Target, a type II toxin-antitoxin system RelE/ParE family toxin from Lactobacillus gasseri: MSYLKKNCKKIIDRLDEFSAASNLSEIPSDPPPRCHPLTGNLNNKFAVDVSGNYRMIFEGYDKNDKLSIKKSEIVTIQIVAIDDYH

Starting binder, a 125-residue nanobody: QVQLVESGGGLVQAGGSLRLACIASGRTFSELSMAWFRQAPGKEREFVAAILSSGGSAYYGESVKGRFTISRDNAKNTVYLQMNRLKPEDTAVYFCAANRRSNAIILIPDLWDFWGQGTQVTVSS

Predicted starting complex, target first:
Amino acid sequence: MSYLKKNCKKIIDRLDEFSAASNLSEIPSDPPPRCHPLTGNLNNKFAVDVSGNYRMIFEGYDKNDKLSIKKSEIVTIQIVAIDDYH
Amino acid sequence: QVQLVESGGGLVQAGGSLRLACIASGRTFSELSMAWFRQAPGKEREFVAAILSSGGSAYYGESVKGRFTISRDNAKNTVYLQMNRLKPEDTAVYFCAANRRSNAIILIPDLWDFWGQGTQVTVSS
């Protein structure tokens, strides 16, 4: 069993929060969940905290299935990684 | 509880086509988002394609975009993967997966709730 399955409660909580939101702007940028855009190589991606040292990294899509970096447009997310801050 | 059974795998020459099917039972199919993953020997499972339960939105891994098409038939409780212009690199066991998330495309295998047993696809050069 992977680490993710053993620690999936916080991941499931974040996914439930996304399901309840109309768009990404309803997910707080304050901790927790600290939803924020990423920079550098990941400048079109976002992250939320899922534990002390782990984050869920994702891309956002608008209602026309186009990539978007504007939180208020984002109604679908694509979860690309759960990683640590190492 | 959902049971998933894949079919349609086999041996095909490069450039050929195959159509995989995955039949779901045990829960209302229309509420399920469906995906295909694949695993080549010695590699991690790789996301191939997903189709959301909301009916029409389909998403593809970069290595298959433009060659593979995912579709669903809710009347037959079946998701399909049409694979065209197959390459030796497409050789893998293909797995059907499902979850109840309507607005999240999950590329991470561990976050999918239900899995089939897999069907082997072998593409010869």

The site combined a helical face of the target, including Leu4, Ile11, Leu15 and Asp16, with a strand running through Ile77 and Ile79. The nanobody's CDR3 paired backbone to backbone with that strand, while CDR2 reached the target's Tyr61 and Asp65. Numbering is sequential along each chain, not by an antibody scheme.

All structures and outcomes here were computed, and none was checked by experiment. Each mutant was built on the template, the best design so far, and compared with it. Substitutions always refer to the binder.

With Leu52Thr and Tyr59Val in CDR2 and Ile106Trp in CDR3, the complex was predicted to be far less tight than the template's. Tyr59 had packed on the target's Tyr61 and hydrogen-bonded to Asp65, while the other two residues only grazed the target. The mutant had no reliable pose, leaving the cause unclear.

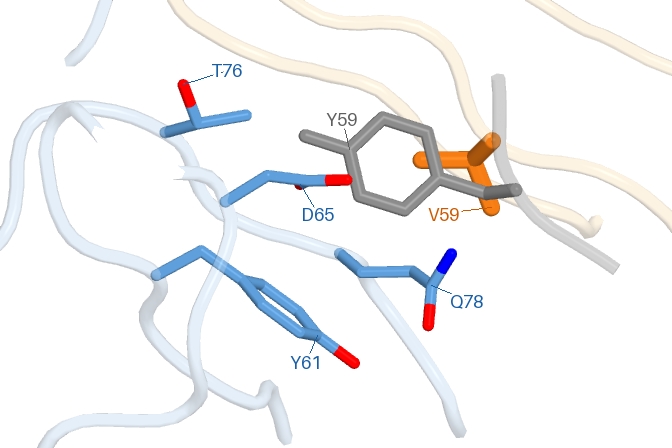
Tyr59Val beside target Tyr61, Asp65, Thr76 and Gln78, with the old side chain gray, the new one orange and target residues blue. Each close-up shows one of several predicted models, with close polar atoms joined by dashes; the description keeps to bonds found in a majority of the models.

The Ile105Val mutant was predicted to keep roughly the template's affinity. The shorter valine lost contact with the target's Thr76 but still packed on Gln78 and kept the backbone hydrogen bonds to Ile77 and Ile79, suggesting that the contact with Thr76 mattered little. Isoleucine stayed.

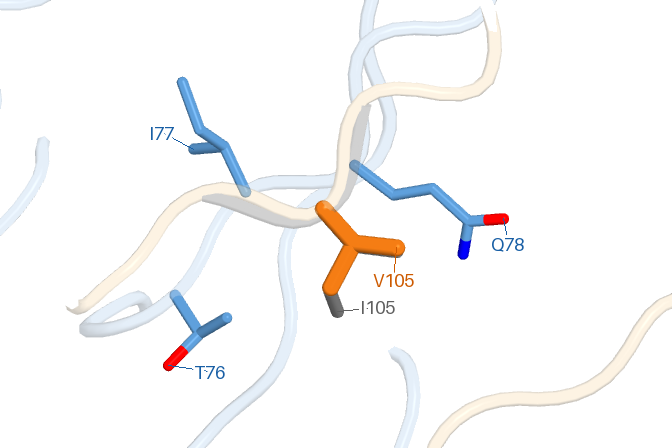
Ile105Val with target Thr76, Ile77 and Gln78.

One would expect the mutant with Ile106Asn and Asp110Glu to bind more weakly than the template. Ile106 had lain at the edge of the target's Leu15 and Ile79, and Asp110 had hydrogen-bonded to Ser2 and packed on Leu4. No dependable pose emerged, but a polar amide may have suited those hydrophobic neighbors poorly.

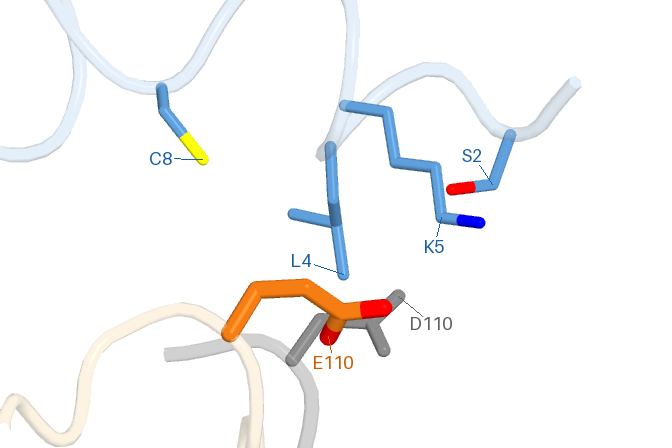
Asp110Glu with target Ser2, Leu4, Lys5 and Cys8.

For the binder carrying Asn103His and Ile105Phe, the modelled association was disfavored. Both positions paired with the target's strand, and Asn103 also hydrogen-bonded to the backbone of Phe18. Rings might have crowded this pairing, though the pose was too uncertain to tell.

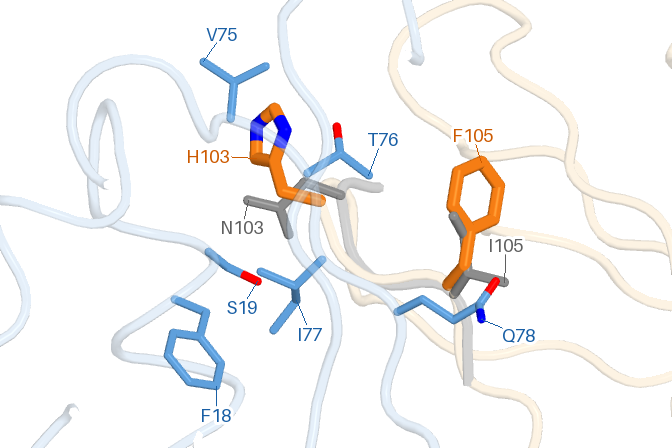
Asn103His and Ile105Phe with target Phe18, Ser19 and Val75 through Gln78.

Together, Leu52Ile, Ile106Leu and Asp110Glu were about inconsequential for predicted binding. Ile52 still only brushed the target's Thr76, Leu106 packed against Leu15 and Ile79, and Glu110 kept Leu4 but lost the Ser2 hydrogen bond. The template stood. Glutamate was tolerable here, which cast suspicion on Asn106 in the earlier pair.

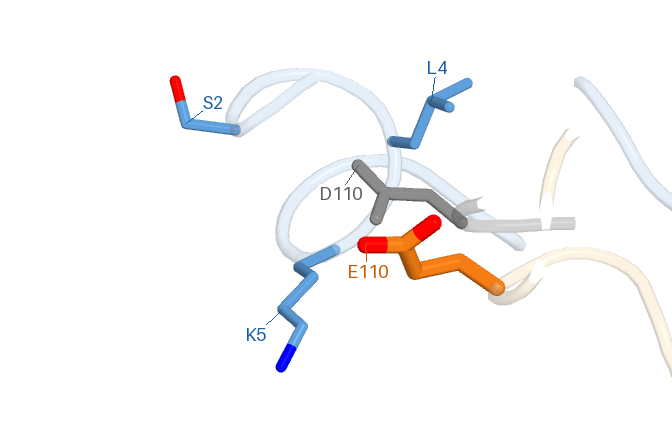
Asp110Glu with target Ser2, Leu4 and Lys5.

The binder with Leu52Tyr and Ile105Val was expected to bind less avidly than the template, and it had no trustworthy pose. Since Val105 alone had been neutral, the tyrosine was the likelier cause, perhaps fitting poorly where leucine had skimmed the target's Thr76.

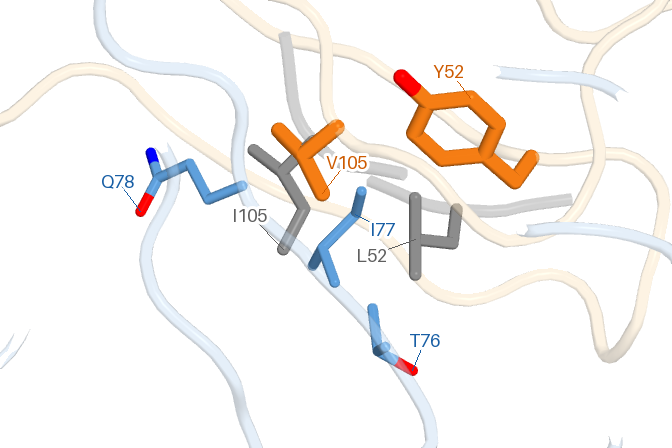
Ile105Val and Leu52Tyr with target Thr76, Ile77 and Gln78.

With Leu107Ala and Ile108Arg, the complex was predicted to be much less tight. Leu107 had packed on the target's Gln78 and Val80, and Ile108 on Val80, Ala81 and Ile82. The mutant could not be placed with confidence, but trimming one side chain and charging the other plausibly spoiled this largely nonpolar contact.

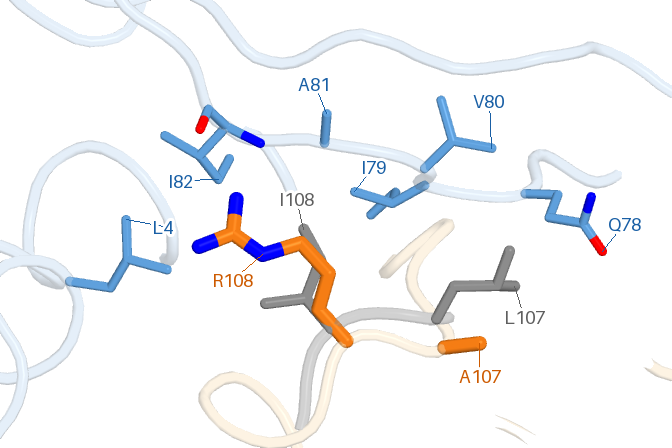
Ile108Arg and Leu107Ala, laid onto the template's pose, with target Leu4 and Gln78 through Ile82.

The mutant combining Ser57Gln, Tyr59Ala and Asp110Ser was predicted to gain affinity. Ser57 had hydrogen-bonded to the target's Asp65, whereas the longer glutamine packed on Asp65 and Thr76 and hydrogen-bonded to Thr76 and the Asp62 backbone. Ala59 and Ser110 gave up their predecessors' hydrogen bonds and hardly met the target. Elsewhere, binder Asn103 bonded to the Ser19 backbone and Ile106 settled on Leu15. Glutamine's reach may have helped, but no substitution was tested alone. All three entered the template.

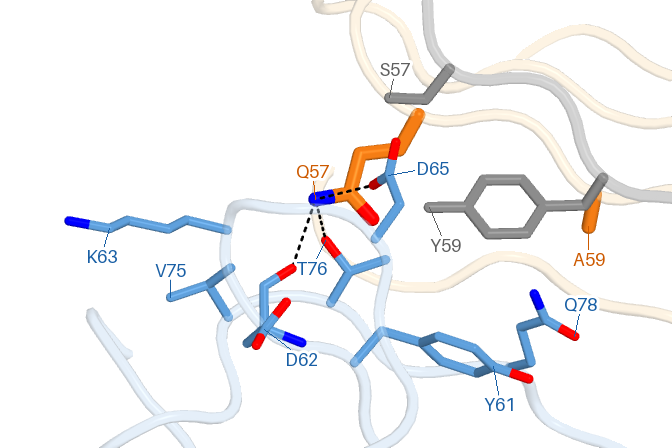
Ser57Gln and Tyr59Ala with target Tyr61, Asp62, Lys63, Asp65, Val75, Thr76 and Gln78.

One would expect Leu111Tyr to make binding far weaker. Leu111, in CDR3, had packed on Ile11 of the target's helical face, and the mutant yielded no reliable pose. A larger ring with a hydroxyl probably did not fit this aliphatic spot.

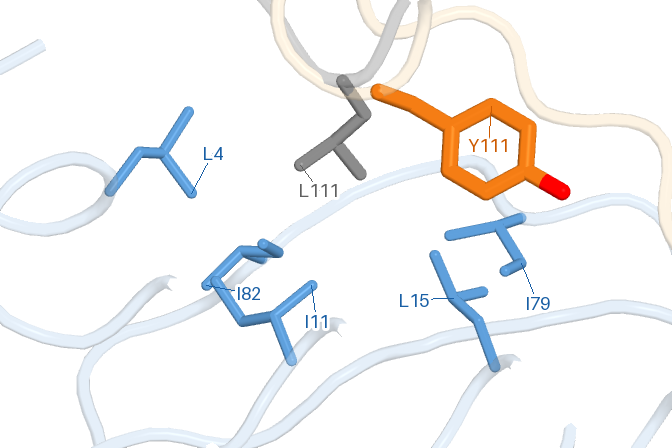
Leu111Tyr, laid onto the template's pose, with target Leu4, Ile11, Leu15, Ile79 and Ile82.

For the binder carrying Leu107Pro and Ser110Gln, the modelled association was strongly favored. Proline, which has no backbone NH, replaced the hydrogen bond to the target's Ile79 with packing on that residue, and Gln110 packed on Leu4. Binder Asn103 traded its bonds to the Phe18 and Ser19 backbone for one to Val75 and packed on Phe18, while Gln57 shifted from Thr76 to Tyr61. Proline may have stiffened the loop in a useful shape, though the two effects could not be separated. This became the template.

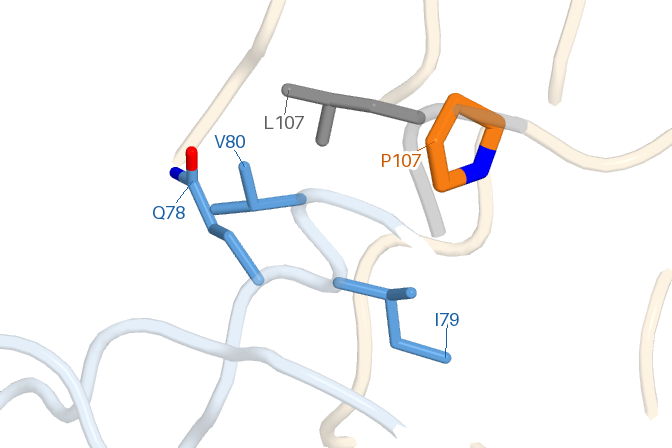
Leu107Pro with target Gln78, Ile79 and Val80.

Ala104Ile was beneficial for predicted binding. Alanine had touched only the target's Ile77, but isoleucine also reached Leu15, Phe18 and Ile79, apparently filling a hydrophobic pocket between helix and strand. Binder Arg101 gained contact with Ile12, while Leu111 lost contact with Cys8. The substitution was carried forward.

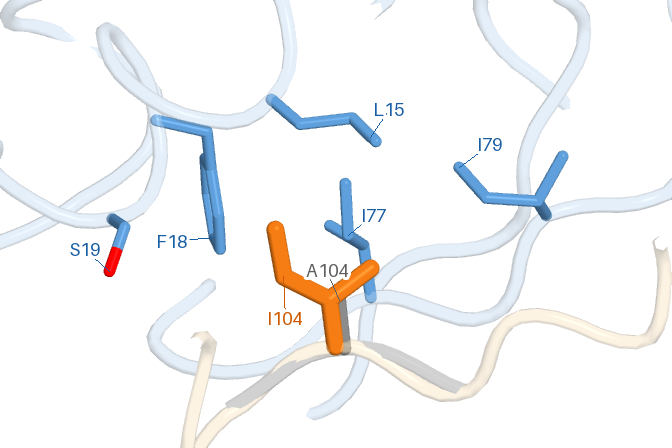
Ala104Ile with target Leu15, Phe18, Ser19, Ile77 and Ile79.

The binder with Gln57Leu, Arg101Ala and Pro107Ile was expected to bind far less avidly. Leu57 still packed on the target's Tyr61 and Asp65, adding Thr76, and Ile107 lay on Val80 instead of Ile79. Ala101 lost arginine's salt bridge to Asp16 and its packing on Ile12, Leu15 and Ser19. That was the most conspicuous loss, although removing the proline could also have hurt.

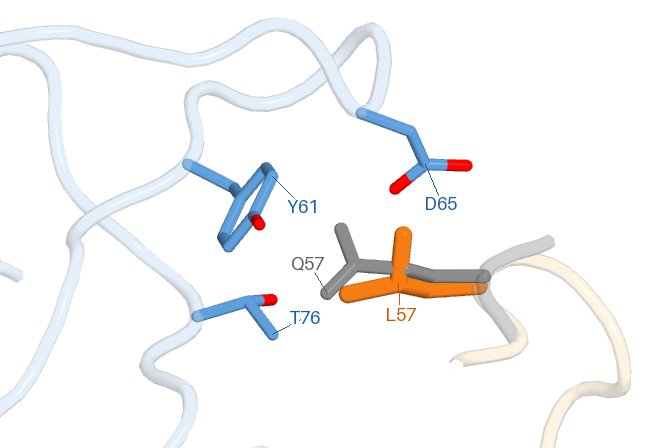
Gln57Leu with target Tyr61, Asp65 and Thr76.

With Gly56Ile and Ile104Leu, the complex was predicted to be far less tight. Gly56 had skirted the target's Asp65, and isoleucine found no lasting contact there. Leu104 stayed in the pocket but missed Ile79, and binder Asn103 exchanged its Phe18 and Val75 contacts for a hydrogen bond to Ser19. Either the altered branching or the loss of glycine's flexibility could have been responsible.

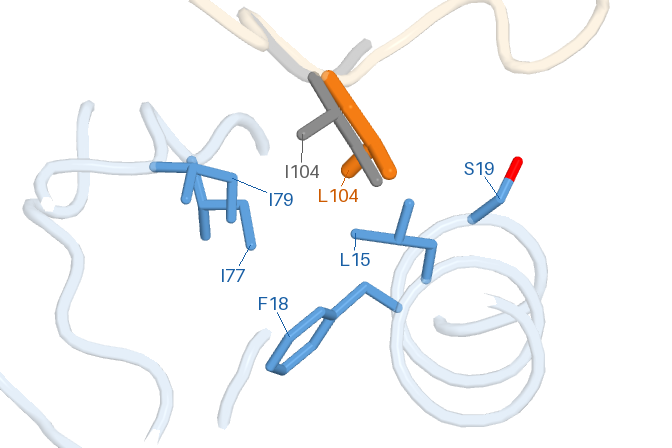
Ile104Leu with target Leu15, Phe18, Ser19, Ile77 and Ile79.

The mutant with Ile104Lys and Pro107Phe was predicted to lose much of the template's affinity. Both original residues had packed on the target's Ile79, and no credible pose remained. Burying lysine's charge in the hydrophobic pocket would probably be costly, and phenylalanine lacked proline's backbone constraint.

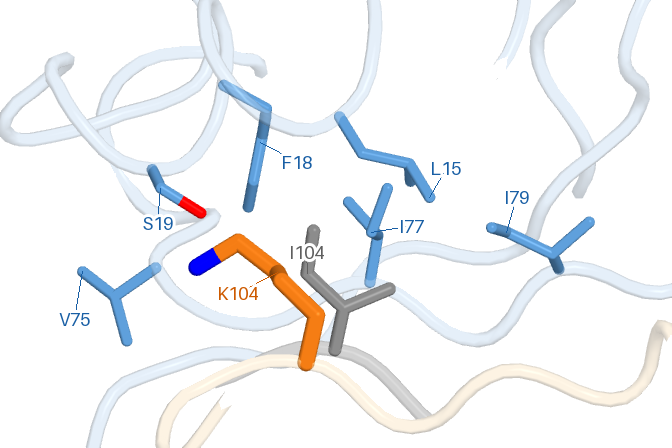
Ile104Lys with target Leu15, Phe18, Ser19, Val75, Ile77 and Ile79.

One would expect the combination of Leu52Phe, Arg101Leu and Asn103Asp to bind far more weakly. Phe52 packed on the target's Thr76 as leucine had. Leu101 touched Leu15 and Asp16 but could form no salt bridge, and Asp103 kept its backbone pairing with Ile77 while losing Phe18 and Val75. Unlike asparagine, aspartate has no side-chain donor for a backbone carbonyl. New contacts from neighboring binder residues to Ser19 and Thr76 apparently did not compensate.

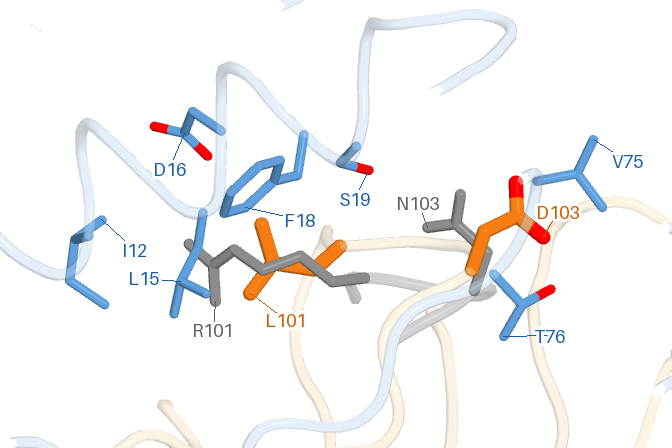
Arg101Leu and Asn103Asp with target Ile12, Leu15, Asp16, Phe18, Ser19, Val75 and Thr76.

For the binder carrying Asn103Leu and Ile105Tyr, the modelled association was strongly disfavored. The strand pairing survived, and Tyr105 added packing on the target's Thr76, but Leu103 lost the Val75 hydrogen bond and the Phe18 contact. Binder residues 52, 57 and 101 each shed some packing too. This again hinted at a need for asparagine, though the tyrosine may have contributed.

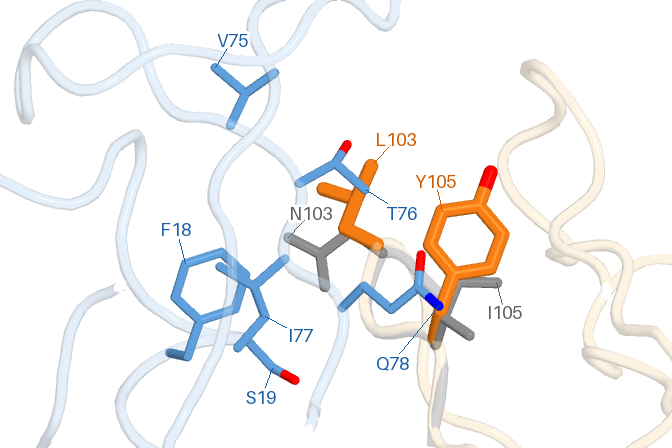
Ile105Tyr and Asn103Leu with target Phe18, Ser19 and Val75 through Gln78.

The best design overall carried Ser57Gln, Tyr59Ala, Ala104Ile, Leu107Pro and Asp110Gln. It had a confidently modelled interface and was predicted to bind far better than the starting nanobody.

Final sequence: QVQLVESGGGLVQAGGSLRLACIASGRTFSELSMAWFRQAPGKEREFVAAILSSGGQAAYGESVKGRFTISRDNAKNTVYLQMNRLKPEDTAVYFCAANRRSNIIIPIPQLWDFWGQGTQVTVSS

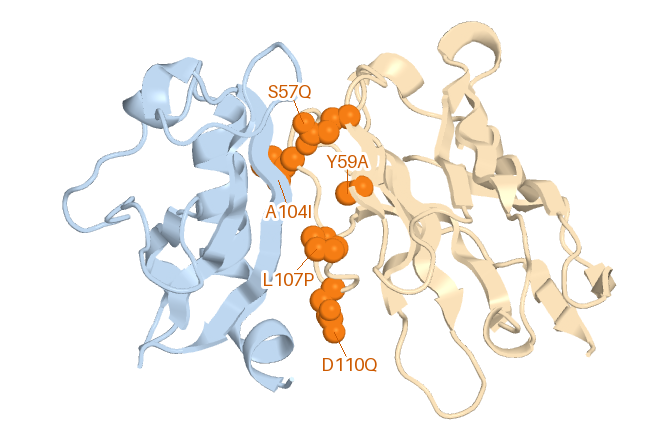
The final complex, with the target pale blue, the binder pale orange and side chains that differ from the start as orange spheres.

The predictions favored a CDR3 that paired with the target's strand through binder positions 103 and 105 and set aliphatic side chains against the helical face. The clearest single preferences were isoleucine over alanine at 104, in the pocket of target Leu15, Phe18, Ile77 and Ile79, and leucine over tyrosine at 111, against Ile11. Position 105 accepted isoleucine or valine.

Evidence from combined substitutions favored Arg101 for its salt bridge to target Asp16, Asn103 for its hydrogen bond to the Val75 backbone, Pro107 against Ile79, Ile108 against Leu4 and Ile82, and Gln57 beside Tyr61 and Asp65. Position 110 was permissive. The predictions argued against charge at 104 or 108, replacing Arg101 or Asn103, and aromatic rings at 52 or along the CDR3 contact surface, though only the ring at 111 was tested alone.